The starting design was a nanobody of 112 residues, modelled against the transcriptional antiterminator Rof from Oceanospirillaceae. Every structure and binding verdict here came from prediction, not measurement.

Target sequence: MANEQQYTPINCEIHDGYELACMRKAIHNVEWIDQGKTHSEKLRFLDLEYSKKGEFLIAENEQKEPRKIRLDSIFSQLPY

Starting design: EVQLVESGGGLVQAGGSLRLSCVASGIGSNLNNMAWYRQPPGNERDWVATINSGGTYYADSVKGRFTVSRDNAKNTLYLQMNSLEPEDTATYYCWDINNQIWGQGTLVTVSS

Predicted structure:
């Protein structure tokens, strides 16, 4: 599965867009890949988390279930 | 801004081959983290292949038949598709992982 073991940072301007969405607690449809499978959910953006393993979107779905998604696994565009 | 333009799609008979190209342009464009996805008619977009610093990775359905490569001098990503099957019929998209932008897609139709 691509990129799940080695993280490559996303572009700074795109990262700023994620930060803005988290500040606004925005809701977007997010599509991402994990272990060779694609996922698609409507998520409320909550925060960004940084670690040695990469940069992660912290979000929750409509059922308030938490999601932690590495930014380089996302294949949907932010609206800005 | 980064732009991606795919080409090379078309109609091909089963067992045939096609090579898709994705030309990247714009300030900040590079081919460091790139992927191919495909969307079969009436279906969801599926991952096909990824090329990054760790190497190349393929969906099980295309392993041994498809090869992703890049030419950094031409800023072009390629997908060589061999032994094509009707199930490979889809619009193929390149995706820039770092800039999180899609190309417009190129249609591949595989007839039996």

Residues are numbered sequentially along each chain, not by an antibody scheme. The binder's CDR3 made most of the contacts. Its Gln100 lay against the target's helical Ile14 and Tyr18, hydrogen-bonding to Tyr18 and the backbone of Leu71 and Ile74. Binder Asn98 and Asn99 held the target loop around Asn11, while binder Tyr37, Trp95 and Trp102 gathered around target Phe75. Each mutant was built on and compared with the best design so far, called the reference.

## Mutant 1

Binder Asn32 was changed to Asp and Asn98 to Tyr. Asn32 had no stable contact, while Asn98 hydrogen-bonded to the backbone of target Pro9 and Asn11. Computed against the start, the outcome was strongly positive for binding, and this became the reference.

Tyr98 kept the backbone bond to target Asn11 and lay along Pro9, Ile10 and Asn11, while CDR2 gained contacts with target Gln5 and Gln6. The added packing may have helped, although Asp32, still out of contact, could have contributed.

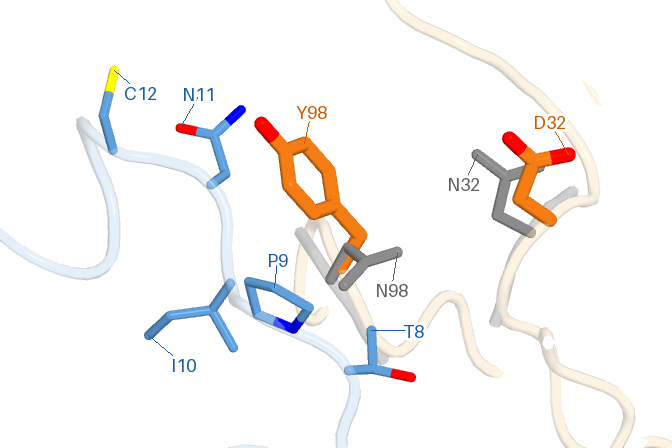
Asn98 to Tyr and Asn32 to Asp, with old side chains gray, new ones orange and target Thr8 through Cys12 blue. These views use one predicted model apiece and draw its polar contacts as dashes; some don't hold up in repeat predictions, and the text doesn't count them.

## Mutant 2

Binder Gln100, which hydrogen-bonded to target Tyr18 and the Leu71 backbone, became Arg. The binder carrying it was predicted to underperform the reference by far, and no reliable pose emerged. A longer, charged side chain probably could not reproduce the amide's fit.

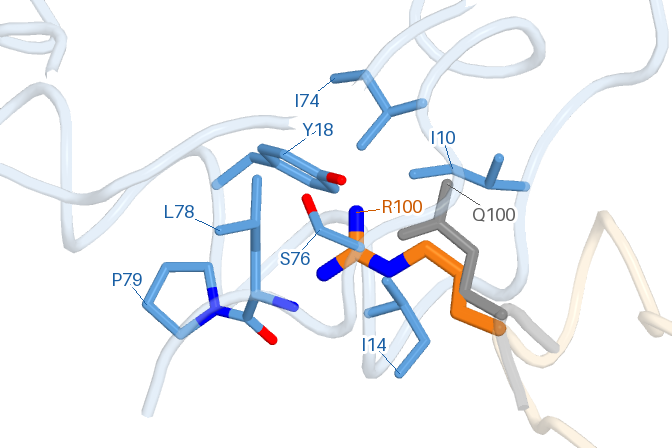
Gln100 to Arg, overlaid on the reference pose near target Ile14 and Tyr18.

## Mutant 3

The substitutions were Gly54 to Phe, Tyr98 to Val and Ile101 to Leu. Tyr98 covered target Pro9 through Asn11, while Gly54 and Ile101 only grazed target Gln6 and Gln77, respectively. The variant lost much predicted affinity and could not be placed reliably, leaving the cause unresolved.

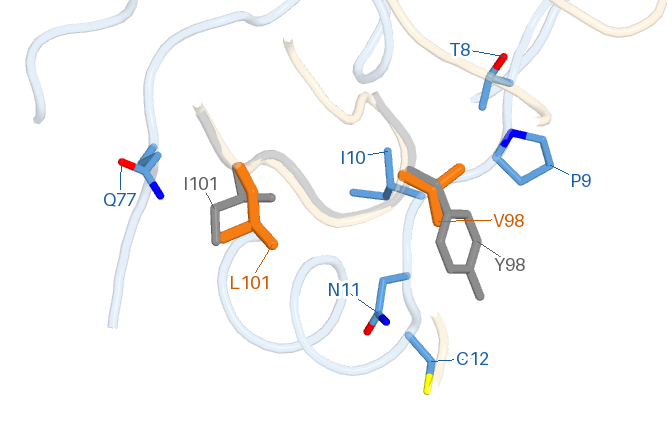
Tyr98 to Val and Ile101 to Leu, overlaid on the reference pose near target Pro9, Asn11 and Gln77.

## Mutant 4

Ser29 went to Ala, Gly54 to Glu and Tyr98 back to Asn. Of these, only Tyr98 had substantial target contact. The computed outcome was strongly negative for binding, with no dependable pose. Losing the ring may have mattered, but the start had docked with Asn98, so that explanation is incomplete.

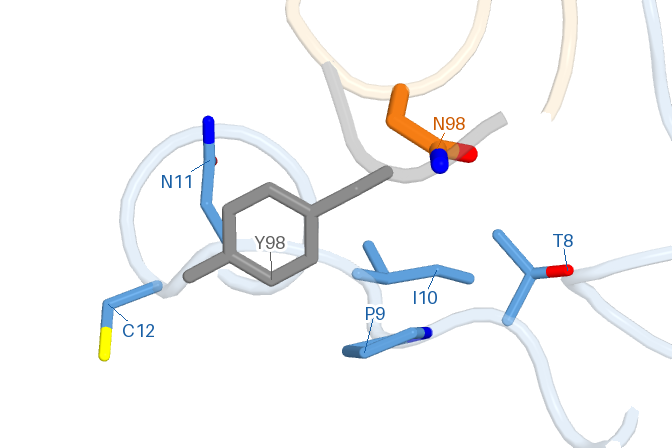
Tyr98 to Asn beside target Thr8 through Cys12.

## Mutant 5

Ser29 to Ala was tried alone, at a CDR1 position without lasting target contact. This binder roughly matched the reference in predicted binding and was not kept. Ala29 made no stable contact either, which probably explains the indifference.

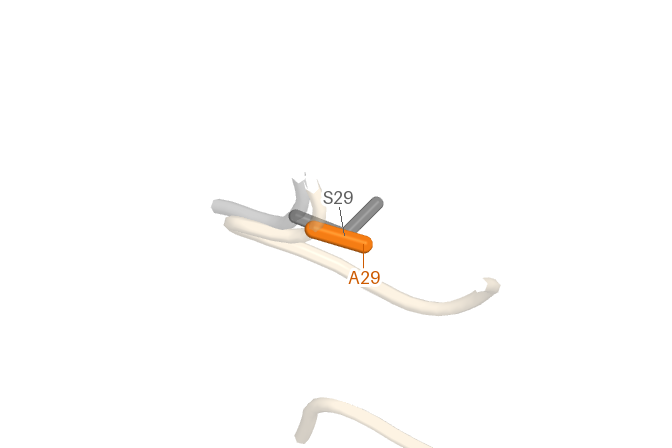
Ser29 to Ala, with no target residue near enough to draw.

## Mutant 6

Ser29 to Ala was paired with Thr50 to Asn. Thr50 had touched and hydrogen-bonded to target Gln5. The variant lost predicted affinity.

Asn50 did not hold Gln5, and contacts with target Gln6, Thr8 and the Phe75 backbone also went. Since Ala29 alone was neutral, losing Thr50's bond was the likely cost in this reference.

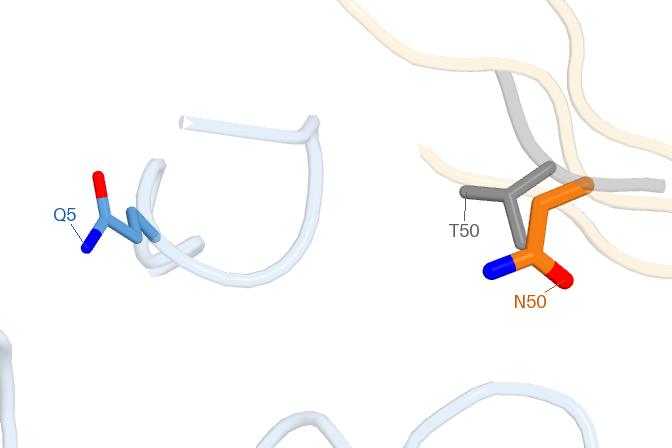
Thr50 to Asn beside target Gln5.

## Mutant 7

Tyr98 to Val alone replaced the ring lying along target Pro9 through Asn11. The computed effect was strongly negative for binding, and no reliable pose remained. Valine branches close to the backbone and may fit poorly where the two main chains meet. This substitution could by itself account for mutant 3.

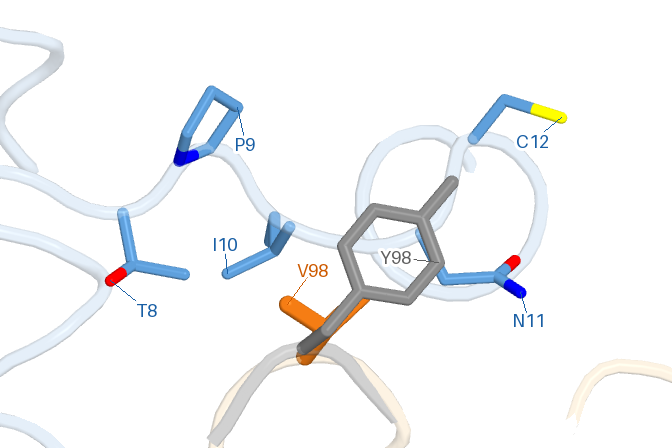
Tyr98 to Val, overlaid on the reference pose beside target Thr8 through Cys12.

## Mutant 8

Asn33 became Pro, Ile97 became Leu and Tyr98 became Lys. Asn33 had hydrogen-bonded to target Thr8, Ile97 touched target Thr8 and Asp72, and Tyr98 covered the adjoining loop. This binder fell far short of the reference in predicted binding and had no trustworthy pose. Disturbing several neighbours of one loop may have been too much.

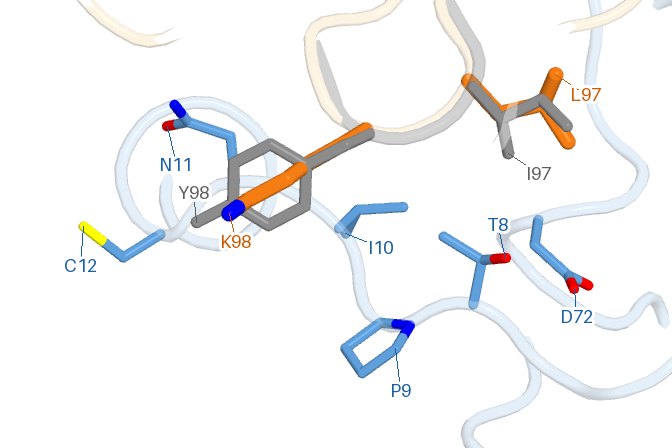
Tyr98 to Lys and Ile97 to Leu, overlaid on the reference pose near target Thr8, Asn11 and Asp72.

## Mutant 9

Gly54 to Asp added a side chain where CDR2 only brushed target Gln6. The variant gained predicted affinity and became the reference.

Asp54 hydrogen-bonded to the Gln6 backbone, and binder Asn52 moved its bond from there to target Gln5. A carboxylate suits an exposed backbone NH in a loop, and this plausibly outweighed the contacts lost at target Thr8 and Gln77.

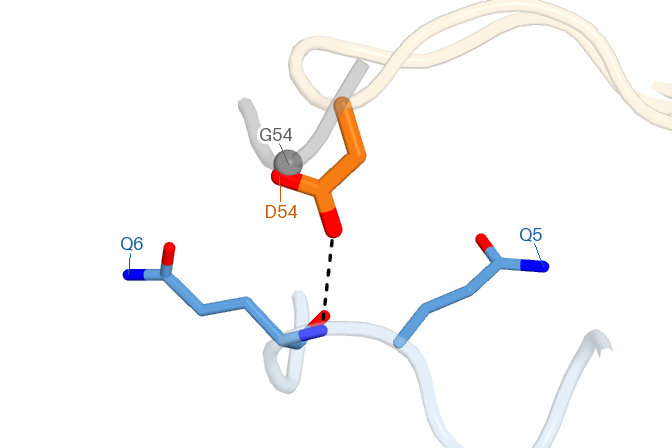
Gly54 to Asp beside target Gln5 and Gln6.

## Mutant 10

Binder Tyr57, resting on target Gln5, became His. The computed outcome was flat for binding, and the reference stayed. His57 scarcely reached Gln5, suggesting that the tyrosine's packing was not essential.

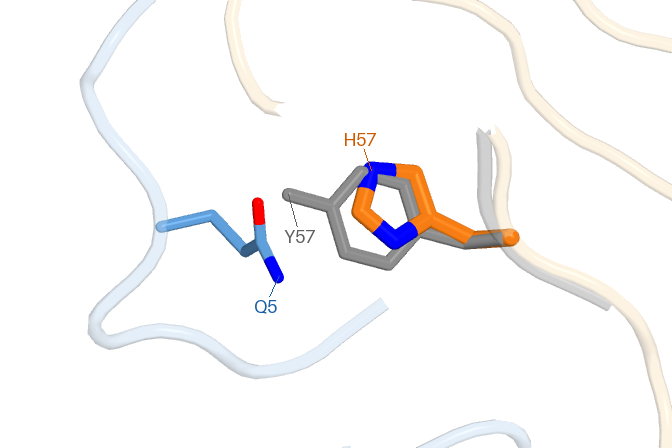
Tyr57 to His beside target Gln5.

## Mutant 11

Asn33 to Thr and Gln100 to Glu altered the hydrogen-bond partners of target Thr8 and Tyr18, respectively. This binder was predicted to underperform the reference badly, with no settled pose. Glutamate cannot donate a hydrogen bond to a backbone carbonyl and would bring charge among hydrophobic residues, making it the likelier cause.

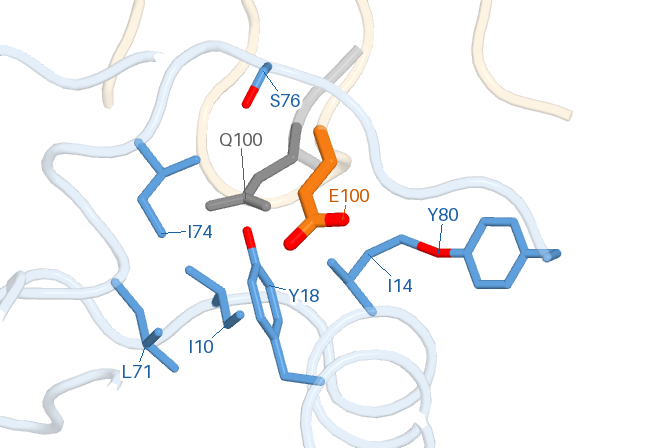
Gln100 to Glu, overlaid on the reference pose near target Ile14, Tyr18 and Leu71.

## Mutant 12

In CDR2, Asp54 went to Asn, Tyr57 to Ser and Tyr58 to Asn. They had contacted the target's Gln6 backbone, Gln5 and, faintly, Met1. Predicted affinity dropped sharply.

Asn54 bonded to Gln6, though no longer to its backbone. Ser57 and Asn58 made no stable contact, and binder Asn52 lost its bond to target Gln5. CDR2's hold probably loosened as a whole.

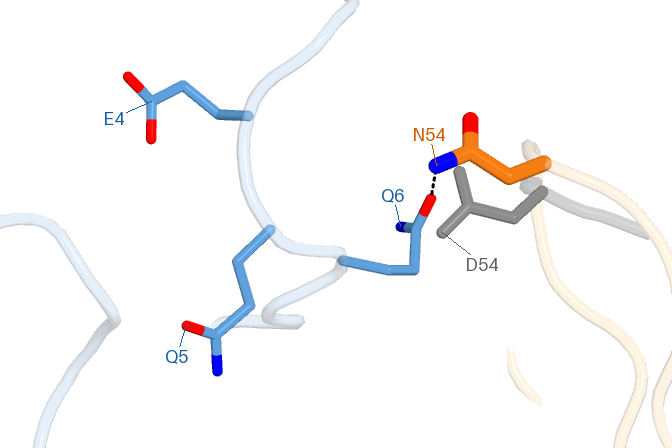
Asp54 to Asn beside target Glu4, Gln5 and Gln6.

## Mutant 13

Asn52, hydrogen-bonded to target Gln5, became Gln, and Tyr98, on target Pro9 through Asn11, became Phe. The computed outcome was strongly negative for binding, without a credible pose. Both substitutions were conservative, and the contacts do not explain so large a loss.

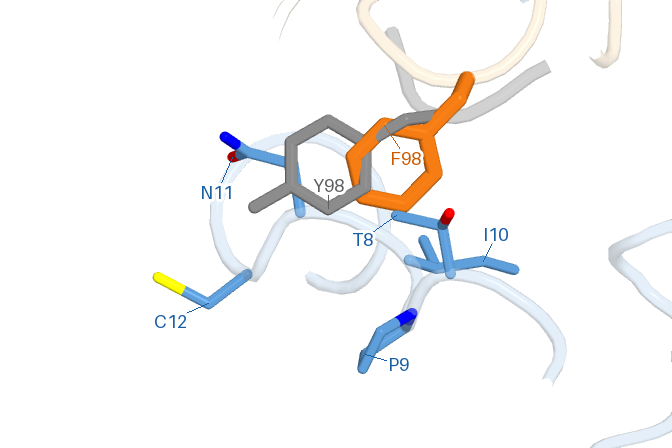
Tyr98 to Phe beside target Thr8 through Cys12.

## Mutant 14

Tyr57 went to Ile, Tyr98 to Ala and Ile101 to Arg. The old residues had met target Gln5, the Pro9 loop and, lightly, Gln77. This binder outperformed the reference in predicted binding and replaced it.

Ile57 still rested on target Gln5, Arg101 only skimmed Gln77, and Ala98 kept the backbone bond to Asn11. Binder Asn52 and Ile97 gained packing on target Gln5 and Thr8. The ring at 98 was thus dispensable here, though no single substitution can take the credit.

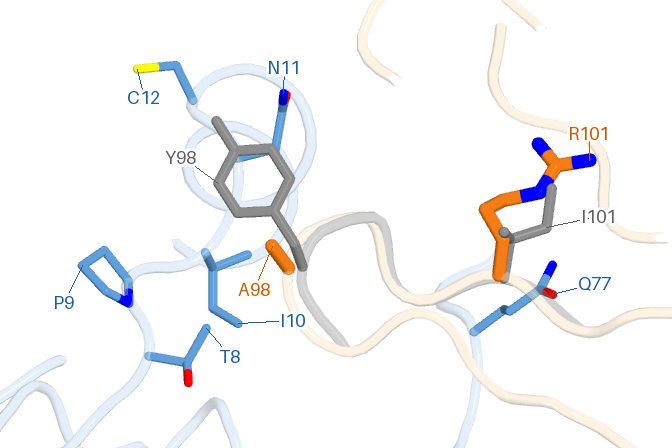
Tyr98 to Ala and Ile101 to Arg near target Pro9, Asn11 and Gln77.

## Mutant 15

Asp54 became Gln, Ala98 became Asn and Arg101 returned to Ile. The first two had bonded to the target backbone at Gln6 and Asn11, while Arg101 grazed target Gln77. The variant lost much predicted affinity and had no reliable pose. Removing Asp54's bond is one plausible cause.

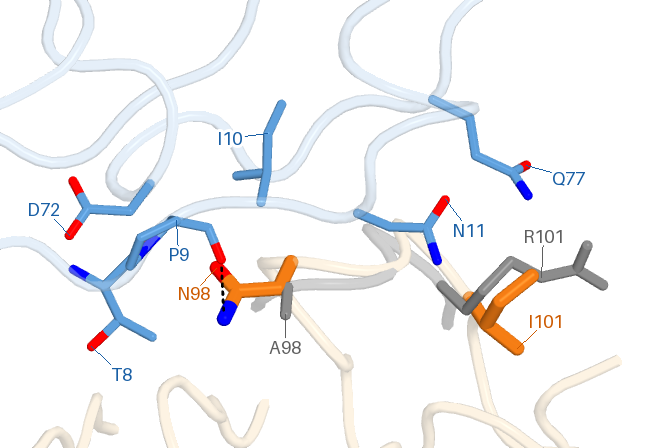
Ala98 to Asn and Arg101 to Ile near target Asn11, Asp72 and Gln77.

## Mutant 16

Asn33 went to Thr, Thr50 to Asn and Asn99 to Leu. Asn33 and Asn99 had hydrogen-bonded to target Thr8 and Asn11, while Thr50 by now only brushed target Gln5. The computed outcome was positive for binding, and all three were carried forward.

Thr33 and Leu99 traded their hydrogen bonds for packing on the same partners. The binder's Gln100 backbone gained a bond to target Gln77 as Trp102 lost one, and binder Arg45 lost its contacts with target Thr38 and Phe75. The nonpolar surface may have helped, and Asn50 probably cost less than in mutant 6 because Thr50 had no bond left to lose.

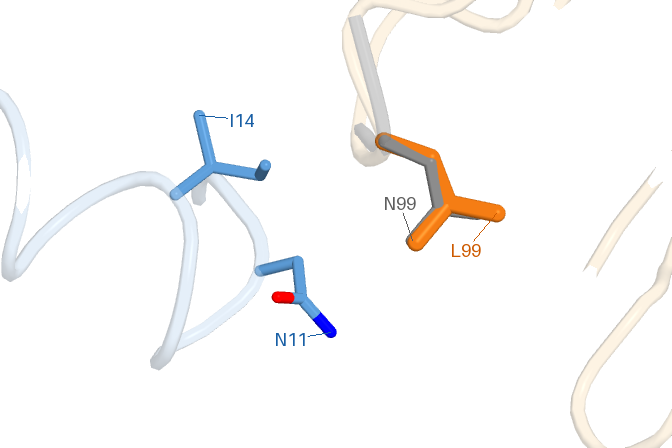
Asn99 to Leu beside target Asn11 and Ile14.

## Mutant 17

Binder Asn52, which touched and hydrogen-bonded to target Gln5, became Gln. This binder was predicted to match the reference and was not kept. Gln52 bonded to target Thr8, Asp72 and the Gln6 backbone, but desolvating and ordering a longer side chain may have cancelled the benefit.

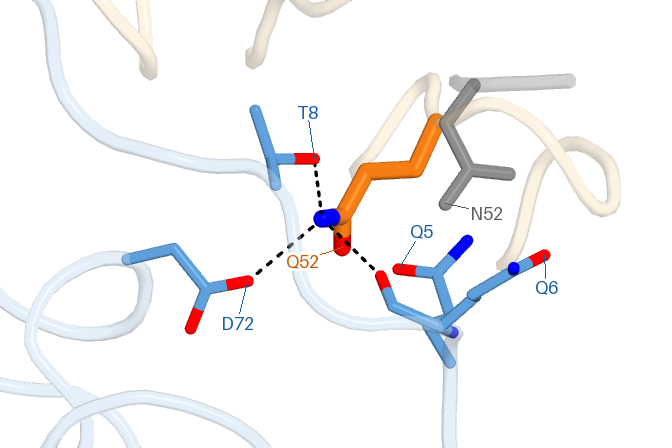
Asn52 to Gln among target Gln5, Gln6, Thr8 and Asp72.

## Mutant 18

Ala98 went to Ile, Gln100 to Tyr and Arg101 to Lys, at positions facing target Asn11, Tyr18 and Gln77, respectively. The variant suffered a large loss of predicted affinity.

Ile98 and Tyr100 kept the hydrogen bonds and added packing, and Lys101 remained peripheral. However, binder Trp95 and Trp102 came away from target Gln77, and binder Ile97 from target Thr8. The extra bulk may have displaced these neighbours.

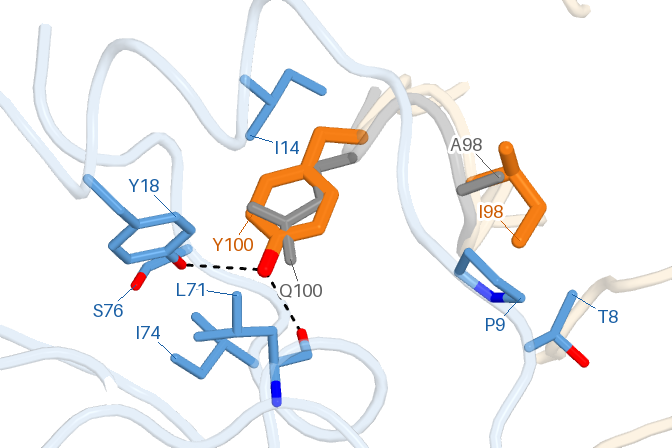
Gln100 to Tyr and Ala98 to Ile near target Thr8, Ile14 and Tyr18.

## What the predictions favor

Mutant 16 was the best design, with a confidently modelled interface and far better predicted binding than the start. It carried the new residues Asp32, Thr33, Asn50, Asp54, Ile57, Ala98, Leu99 and Arg101.

Final design: EVQLVESGGGLVQAGGSLRLSCVASGIGSNLDTMAWYRQPPGNERDWVANINSDGTIYADSVKGRFTVSRDNAKNTLYLQMNSLEPEDTATYYCWDIALQRWGQGTLVTVSS

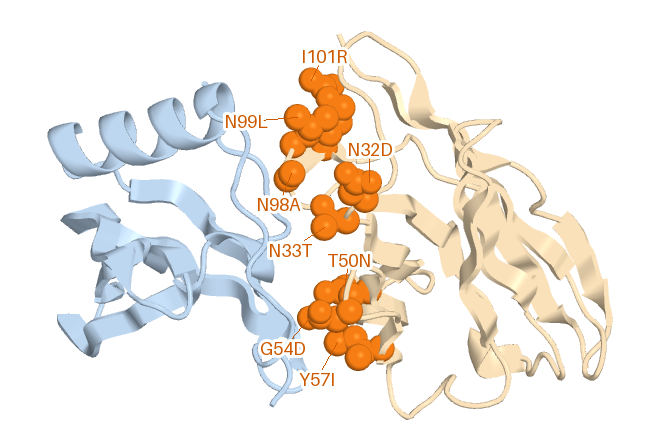
The final complex, with the target pale blue, the binder pale orange and side chains that differ from the start as orange spheres.

The predictions favor a neutral Gln at binder position 100, lying against target Ile10, Ile14 and Tyr18 and bonding to Tyr18 and the Leu71 backbone. Aromatic binder residues at 37, 95 and 102 surrounded target Phe75, though they were never varied. Binder position 98 paired with the target's Asn11 backbone and accepted Tyr or Ala.

Along the target's N-terminal stretch, the predictions favor Asp at binder position 54 for the Gln6 backbone, with Asn or Gln at binder 52. Binder Thr33, Ile57 and Leu99 supplied packing on target Thr8, Gln5 and Asn11, but each succeeded only in combination.

The clearest things to avoid in the binder are Arg at 100 and Val at 98. Glu or Tyr at 100, Ile at 98 and replacements for Asp54 are also suspect, although they were tried only alongside other substitutions.